Antibody Fv variants against bacterial ribosome-binding factor A

The target is bacterial ribosome-binding factor A: MPSLRLQRVRELLKREIGEVIRREIPVGESGLITVNEVGVSSDLHSATVFIGILGTDQQKKKGFAQLNHHRKRIQGLVGQAVILKYTPTLRFVLDESIAEGNKVLQIIDELEKSGPNNETTPENH

The starting Fv, with its heavy chain (HC) and light chain (LC) each numbered sequentially: VH: QVQLVQSGAEVKKPGSSVKVSCKASGGDFEVLILHWVRQAPGQGLEWIGRINAMYDTTNYNQKFKGRATITADKSTSTAYMELSSLRSEDTAVYYCARLQIELGRVENYWGQGTLVTVSS VL: QIQLTQSPSSLSASVGDRVTITCSASSSVSSRYWYQQKPGKAPKAWIYYATFLESGVPSRFSGSGSGTDYTLTISSLQPEDFATYYCQQSSSIPFTFGGGTKVEIK

A model of the two together, with the target as the first chain:
């Protein structure tokens, strides 16, 4: 059973990593990336981040690719956002066992229509 | 590379329980998401449930109504699926499967399967 | 629970034929997979996220579709492609498989 301290670190990291990801990886093309759980080593030097991606199949592929592309940047931003002696090294694992409901799909549709940034890329050539 | 080795075939009577093991080697079991899937003779595939071995969280197919229990032992890198109150309809090959997506790839490792025969 | 209906349940085809297998979901899904299974063997992941081939899968295989319907196509059937193919969804618990499509030699 993890200590109360370790449990608090896990919840802090879960919240802060989620916020950094939302800021760095827009929902549009990458779907909605969620942090579902965080496993932290007992020495606090490494963390496994279990994520879900809510969206179309294309958005899921893109979102995971973006997450891995930006891993070091996300690592650095999390290190700035949390006050720990060592910032754990992050490893992202996609957990597709978490269900998506029709309500979640409706939220994804709403986010895609309104978009947090209407300055879409010209990738639609 | 990850290898999943399951326990041997079992013959069970109706009303009893079976516990199938799945030992992982060549990977970090603590970060594994393991699924259990069964296949009745001549039939398709049916998902039983899954476990995240790092924090012992599970999801189950409601069809099994608490008859299925999925656990993991990190010290032995072994997952277990126990099915209680066995019926003849539970006769199937039971598979464990590891799915892990890193670097945009799906890693698919399946055990060899365990035949469970339920007969009187 | 999301039902996946595969069509056809079996087919007989010759080497070189174009083969198409369809999967129809009872409601919209977002994590769409295909598996290949040969007799006496565990299934193998074949196509993920509807259209992306797993490592080692020949380019004659393709996947398509979105929403409720998706397909697996083999452009020119080869002897090693005779197997049973299953569609699968991971967007809703319980995760479900199609009934399978057995592809046999004619």
């Amino acid at each position: 059973m993890p200590s109360l301290r370790l449990q608090r670190v896990r919840e802090l990291l879960k919240r802060e990593i989620g916020e950094v990801i939302r800021r760095e990886i827009p929902v549009g093309e990458s779907g909605l990336i969620t942090v579902n759980e965080v496993g932290v080593s007992s020495d606090l030097h490494s963390a496994t981040v279990f994520i879900g991606i809510l969206g179309t199949d294309q958005q899921k592929k893109k979102g995971f690719a973006q997450l891995n592309h930006h891993r070091k940047r996300i690592q650095g931003l999390v290190g700035q956002a949390v006050i720990l002696k060592y910032t754990p090294t992050l490893r992202f694992v996609l957990d597709e066992s978490i269900a998506e409901g029709n309500k979640v799909l409706q939220i994804i549709d709403e986010l895609e229509k309104s978009g947090p940034n209407n300055e879409t890329t010209p990738e639609n050539h | 590379q990850v290898q999943l080795v399951q326990s041997g075939a079992e013959v069970k009577k109706p009303g009893s329980s079976v516990k199938v093991s799945c030992k992982a080697s060549g990977g970090d079991f603590e970060v594994l998401i393991l699924h259990w899937v069964r296949q009745a003779p001549g039939q398709g595939l049916e998902w039983i449930g899954r476990i995240n071995a790092m924090y012992d969280t599970t999801n189950y197919n409601q069809k099994f109504k608490g008859r299925a229990t999925i656990t993991a032992d990190k010290s032995t890198s072994t997952a277990y699926m126990e099915l209680s109150s066995l019926r003849s309809e539970d006769t199937a090959v039971y598979y464990c499967a590891r799915l892990q997506i890193e670097l945009g790839r799906v890693e698919n490792y399946w055990g060899q399967g365990t035949l469970v025969t339920v007969s009187s | 629970q999301i039902q996946l209906t595969q069509s056809p349940s079996s087919l007989s085809a010759s080497v070189g034929d174009r083969v198409t297998i369809t999967c129809s979901a009872s409601s919209s899904v977002s994590s769409r997979y295909w598996y290949q299974q040969k007799p006496g063997k565990a299934p193998k992941a074949w196509i993920y996220y509807a259209t992306f081939l797993e490592s080692g899968v020949p380019s004659r295989f393709s996947g398509s579709g979105s929403g409720t319907d998706y397909t697996l196509t083999i452009s020119s059937l080869q002897p090693e492609d005779f197997a049973t193919y299953y569609c699968q969804q991971s967007s809703s618990i319980p995760f479900t498989f199609g009934g399978g499509t057995k592809v046999e030699i004619k």

All structures and outcomes here are computed predictions, and none has been confirmed by experiment.

The first candidate carries LC S31→I, and the modelled interaction is about as strong as that of the starting design. The serine, in CDR-L1, hydrogen-bonds to target K60, whereas isoleucine finds no steady partner. The pose shifts, adding a salt bridge from HC E107 to target R91 while HC Y55 loses its packing on target F50, among other changes that may cancel out. The starting design remains the incumbent.

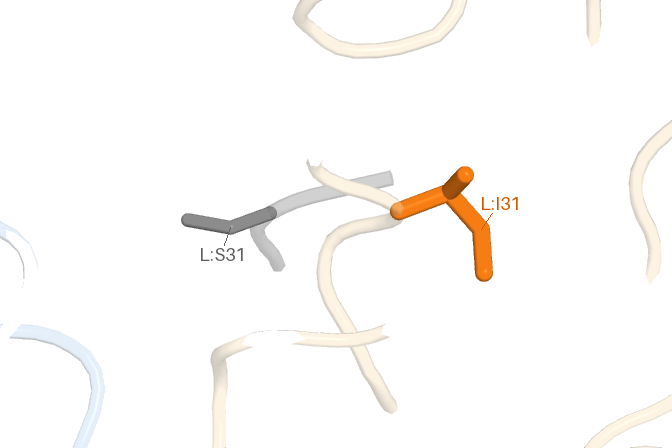
LC S31→I, with the old binder laid onto the new pose, shows the old side chain in gray and the new in orange, while target residues, blue in other close-ups, are too distant to draw. In every panel, a dashed line is a polar contact in that particular model; a bond that most other predictions lack is treated as absent in the text.

HC V31→N, in CDR-H1, leaves the modelled interaction essentially unchanged. Valine rests against target T48. Asparagine keeps that contact, adds a hydrogen bond to it and reaches target R91. The new bond may only repay the cost of taking an amide out of water. Valine stays.

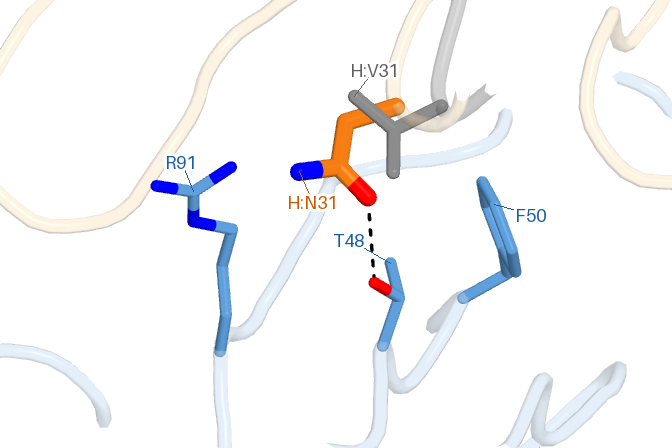
HC V31→N is shown with target T48, F50 and R91.

With LC F52→S, in CDR-L2, the modelled interaction gets stronger. Phenylalanine lies against target K61, while serine hydrogen-bonds to it. Nearby, LC R32 and A50 gain packing against target D57, and LC S30 gains a backbone hydrogen bond with target K60. A small polar residue probably suits this charged helix and lets the neighbouring loops settle closer. This candidate becomes the incumbent.

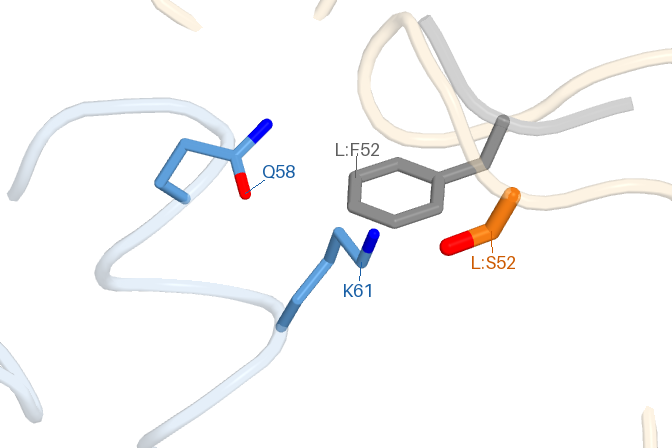
LC F52→S is shown with target Q58 and K61.

HC I33→V weakens the modelled interaction. Isoleucine in this CDR-H1 position sits against the ring of target F50, which valine, one carbon shorter, only grazes. Even a conservative trim appears to leave this hydrophobic contact underfilled, and the incumbent keeps isoleucine.

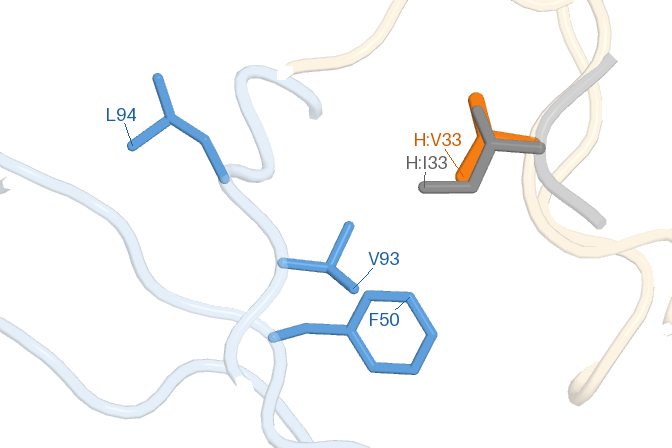
HC I33→V appears beside target F50, V93 and L94.

The next candidate combines HC Q100→F/LC A50→N, and the modelled interaction gets weaker. In CDR-H3, phenylalanine makes fuller contact with target V93 than glutamine does. In CDR-L2, asparagine lies against target D57 as alanine does. These contacts do not explain the loss, and neither replacement can be blamed alone. Both are dropped.

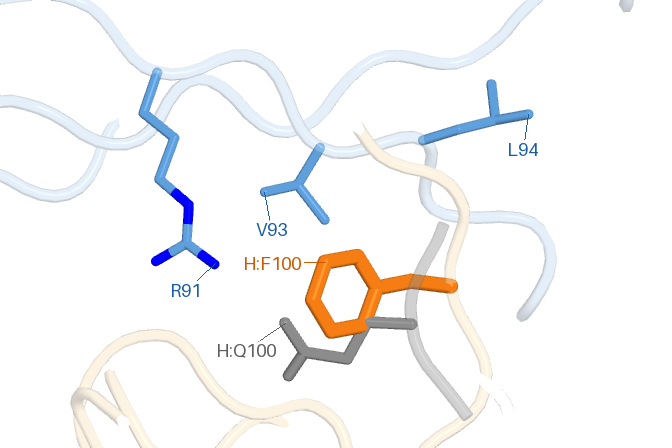
HC Q100→F is shown with target R91, V93 and L94.

LC Y49→D makes the modelled interaction far weaker. The CDR-L2 tyrosine spans target D57, K60, K61 and L94, bridging a helix and a strand. With aspartate, the complex cannot be placed reliably, so its contacts are unknown. Losing the broad ring is a likely cause, perhaps compounded by a negative charge near target D57. The incumbent stands.

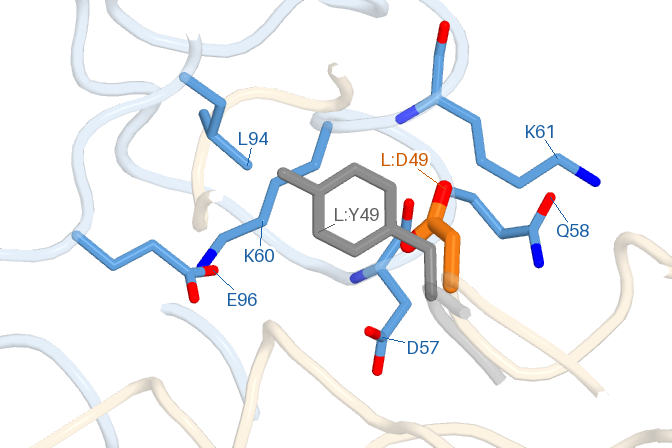
LC Y49→D is laid onto the earlier design's pose, with target D57, Q58, K60, K61, L94 and E96.

After LC S28→Y, in CDR-L1, the modelled interaction holds level. Serine only brushes target L105 and D109, and tyrosine only brushes target T56. The larger side chain seems to find no surface to settle on at this edge of the site, and it is not kept.

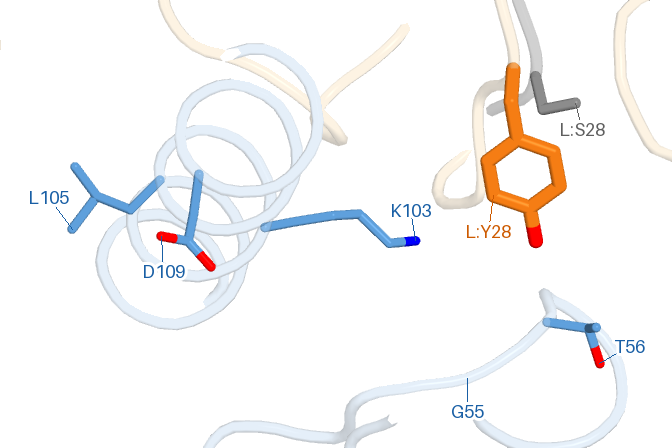
LC S28→Y appears with target G55, T56, K103, L105 and D109.

Pairing LC Y49→V/S52→R in CDR-L2 gives a weaker modelled interaction. Valine retains target D57 but gives up the tyrosine's contacts with target K60, K61 and L94. Arginine loses the serine's hydrogen bond to target K61 and finds no lasting substitute. The pose shifts, with the heavy chain gaining polar contacts as LC S30 and S31 lose hydrogen bonds to target K60. Reduced packing and a positive charge near the target's lysines could both contribute, but their effects cannot be separated. Neither is carried forward.

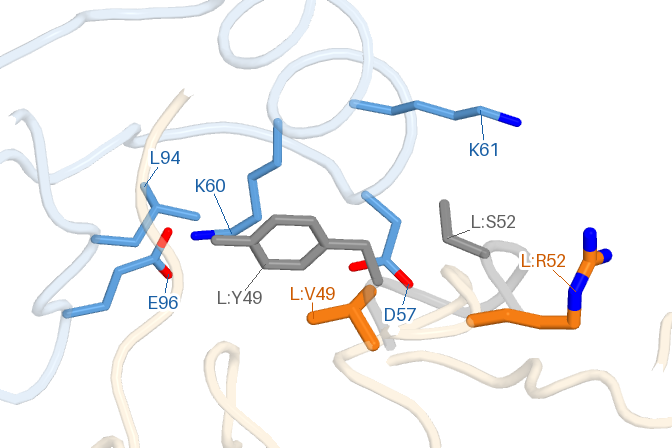
LC Y49→V/S52→R is shown with target D57, K60, K61, L94 and E96.

HC Y55→F, in CDR-H2, strengthens the modelled interaction. Both rings cover target E37, V38, G39 and F50. Tyrosine also touches target R10 and hydrogen-bonds to the backbone of target V38 and G39, all of which phenylalanine gives up. The contacts alone therefore do not explain the gain. One possibility is that the ring supplies the useful packing, while burying the hydroxyl costs more than its bonds return. The replacement joins LC S52 in the incumbent.

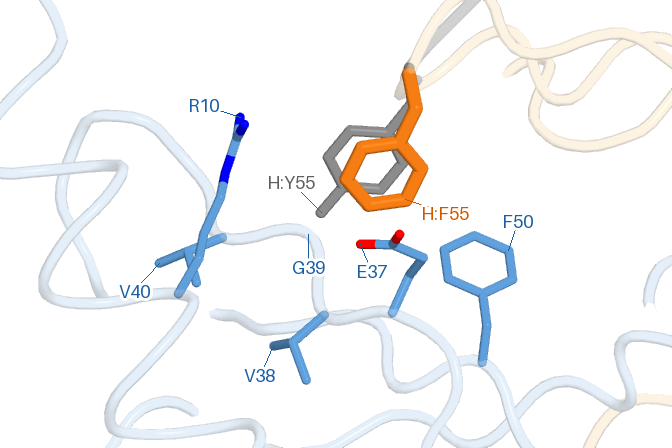
HC Y55→F appears with target R10, E37, V38, G39, V40 and F50.

LC T51→D makes no appreciable difference to the modelled interaction. The CDR-L2 threonine scarcely reaches target Q58 and K61, whereas aspartate forms a hydrogen bond with the former and a salt bridge with the latter. The charges match, but competition from water may leave such surface pairs little net value. Threonine is retained.

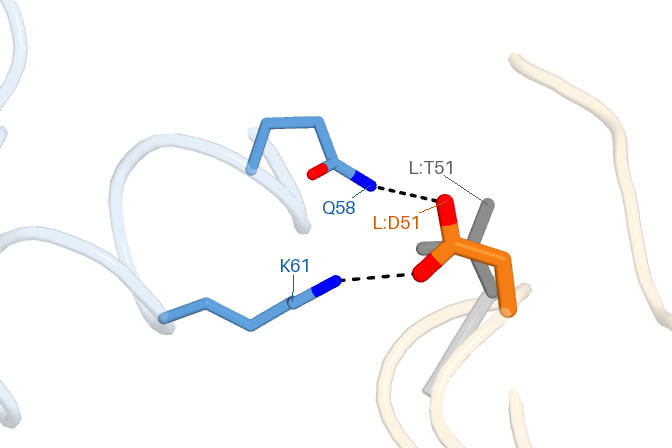
LC T51→D is shown beside target Q58 and K61.

With HC L99→K, in CDR-H3, the modelled interaction stays about the same. Leucine has no consistent target contact, and lysine forms a salt bridge with target E96. In CDR-L1, LC S31 gains a backbone hydrogen bond with target D57 and LC Y33 packs against target E96, but LC S30 loses its bonds to target K60. This looks like an even trade, and the incumbent is unchanged.

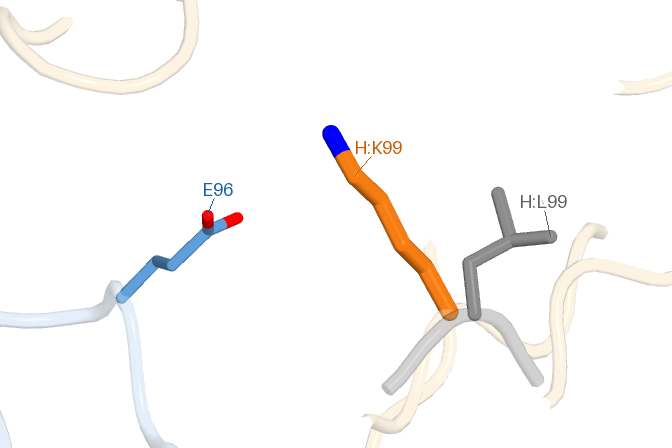
HC L99→K is shown with target E96.

A candidate carrying HC F29→D/LC S31→G roughly matches the incumbent in modelled strength. Neither residue at HC 29, in CDR-H1, engages the target steadily. At LC 31, glycine exchanges the serine's hydrogen bonds to target K60 and E96 for a backbone bond with target D57, while LC S30 loses its bonds to target K60 and meets target T56. CDR-L1 seems to have several comparable ways of lying on this surface. The pair is set aside.

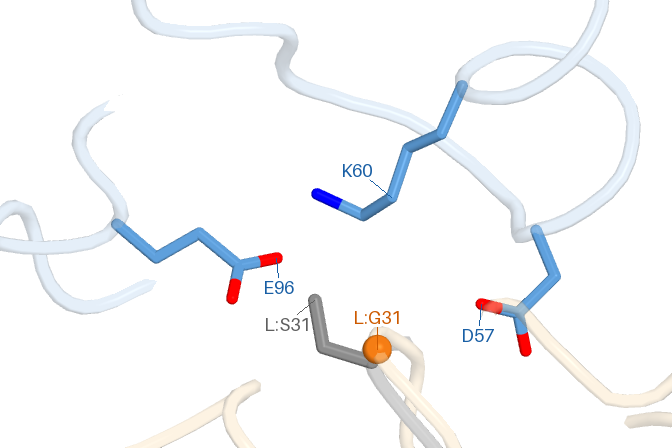
LC S31→G appears with target D57, K60 and E96.

HC Q100→Y neither strengthens nor weakens the modelled interaction appreciably. Glutamine already sits against target V93 in the incumbent, and tyrosine does the same. A close approach between the positive charges of HC R98 and target R91 disappears, with no evident benefit. The ring reaches no new partner, which may be why it adds nothing, and glutamine stays.

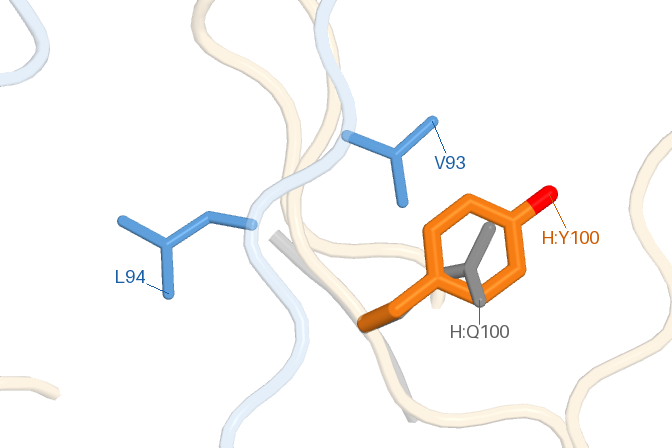
HC Q100→Y is shown with target V93 and L94.

LC S28→L leaves the modelled interaction much as it is. Serine has no steady contact here in the incumbent, while leucine lies along target L105, Q106 and D109. Elsewhere, HC L103 loses its packing on target F64 and L67, and LC S30 loses a backbone bond with target K60. Contact gained at the rim may be offset by these losses, and leucine is not adopted.

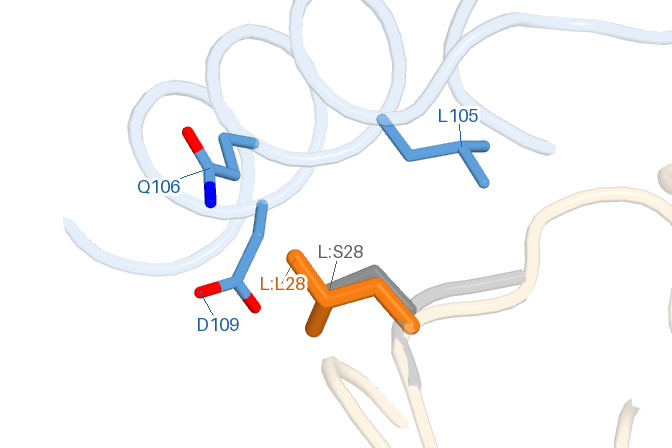
LC S28→L appears beside target L105, Q106 and D109.

With HC F55→E, the modelled interaction gets much weaker. Glutamate abandons the ring's contacts with target V38, G39 and F50. It forms a salt bridge with target R10, but also sits against the like charge of target E37. Lost packing and repulsion probably outweigh both the bridge and a new contact between HC V31 and target T48. Phenylalanine remains in place.

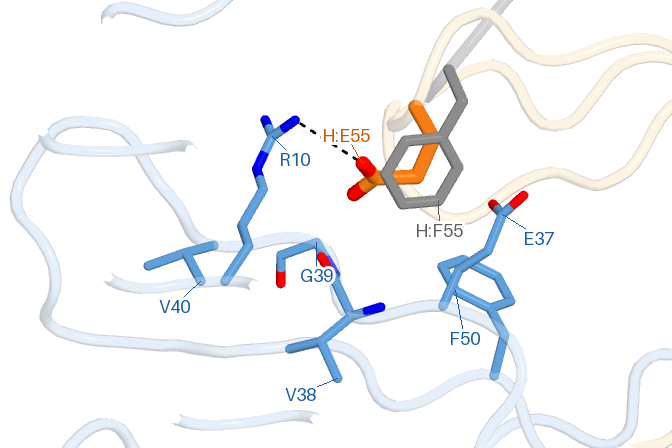
HC F55→E is shown with target R10, E37, V38, G39, V40 and F50.

LC Y49→N sharply weakens the modelled interaction. In place of the tyrosine's packing across target D57, K60, K61 and L94, asparagine merely skims target E96. Its neighbours loosen too: LC S30 and R32 lose backbone bonds with target K60 and D57, respectively, and LC A50 comes away from target D57. Because asparagine is neutral, the missing ring is a better common explanation than charge for the losses at this position. The candidate is discarded.

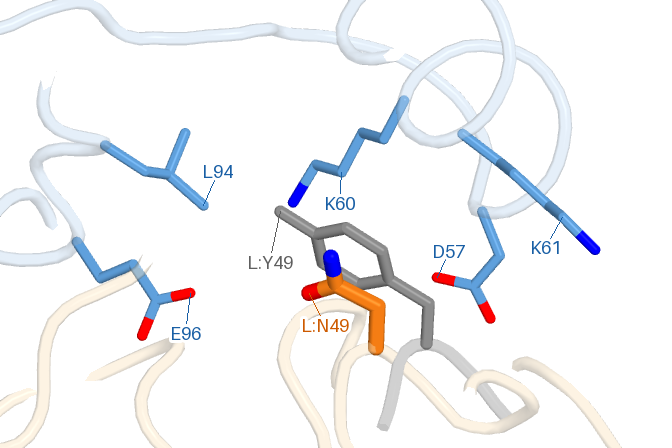
LC Y49→N appears with target D57, K60, K61, L94 and E96.

LC Y33→K/Y49→W yields a stronger modelled interaction. In CDR-L1, lysine turns the tyrosine's hydrogen bond with target E96 into a salt bridge. In CDR-L2, tryptophan keeps the contacts with target D57, K60, K61 and L94 and extends to target F64. LC S31 gains a backbone bond with target D57 as LC S30 releases target K60. Charge pairing and broader aromatic packing are both plausible causes, but neither replacement is tested alone. This candidate takes over as the incumbent.

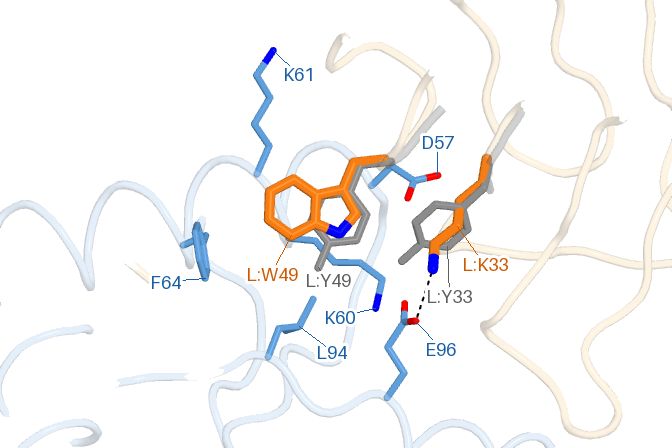
LC Y33→K/Y49→W is shown with target D57, K60, K61, F64, L94 and E96.

The best design overall carries HC Y55→F and LC Y33→K/Y49→W/F52→S. Its interface is predicted with confidence, and its modelled interaction is far stronger than that of the starting design.

Its sequence is: VH: QVQLVQSGAEVKKPGSSVKVSCKASGGDFEVLILHWVRQAPGQGLEWIGRINAMFDTTNYNQKFKGRATITADKSTSTAYMELSSLRSEDTAVYYCARLQIELGRVENYWGQGTLVTVSS VL: QIQLTQSPSSLSASVGDRVTITCSASSSVSSRKWYQQKPGKAPKAWIYWATSLESGVPSRFSGSGSGTDYTLTISSLQPEDFATYYCQQSSSIPFTFGGGTKVEIK

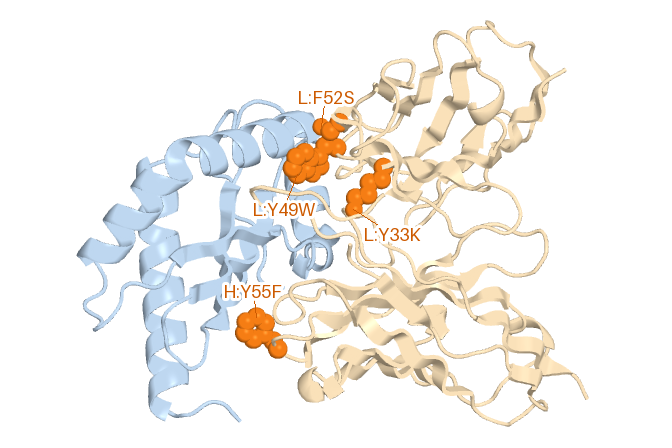
The whole final complex shows the target in pale blue and the binder in pale orange, with side chains that differ from the start as orange spheres.

Against this target, the predictions favor aromatic packing at two positions above all. LC 49 needs a large ring against target L94 and the helix bearing D57, K60 and K61, with tryptophan also reaching target F64. HC 55 needs a ring over target E37 to G39 and F50, where phenylalanine is preferred to tyrosine. HC 33 does better with isoleucine than valine against target F50, which HC N52 and M54 also contact. In CDR-H3, HC I101 and L103 pack against target F64 and pair backbone to backbone with target L94 and F92, respectively, although no replacement tests their importance.

Around that packing, the favored design meets target charges with opposite ones: HC R50 with D95, HC E102 with R91, LC R32 with D57 and LC K33 with E96. The first three are never varied, and the lysine is supported only together with LC W49. At LC 52, beside target K61, the predictions prefer a small polar serine to phenylalanine, even though its hydrogen bond is not a steady feature of the best design.

The predictions argue against small or polar residues at LC 49, an acidic residue at HC 55 next to target E37, and a shorter side chain at HC 33. They also give little reason to chase extra contacts at HC 31, HC 99, LC 28 or LC 51, or a ring at HC 100, since none of those tried strengthens the modelled interaction.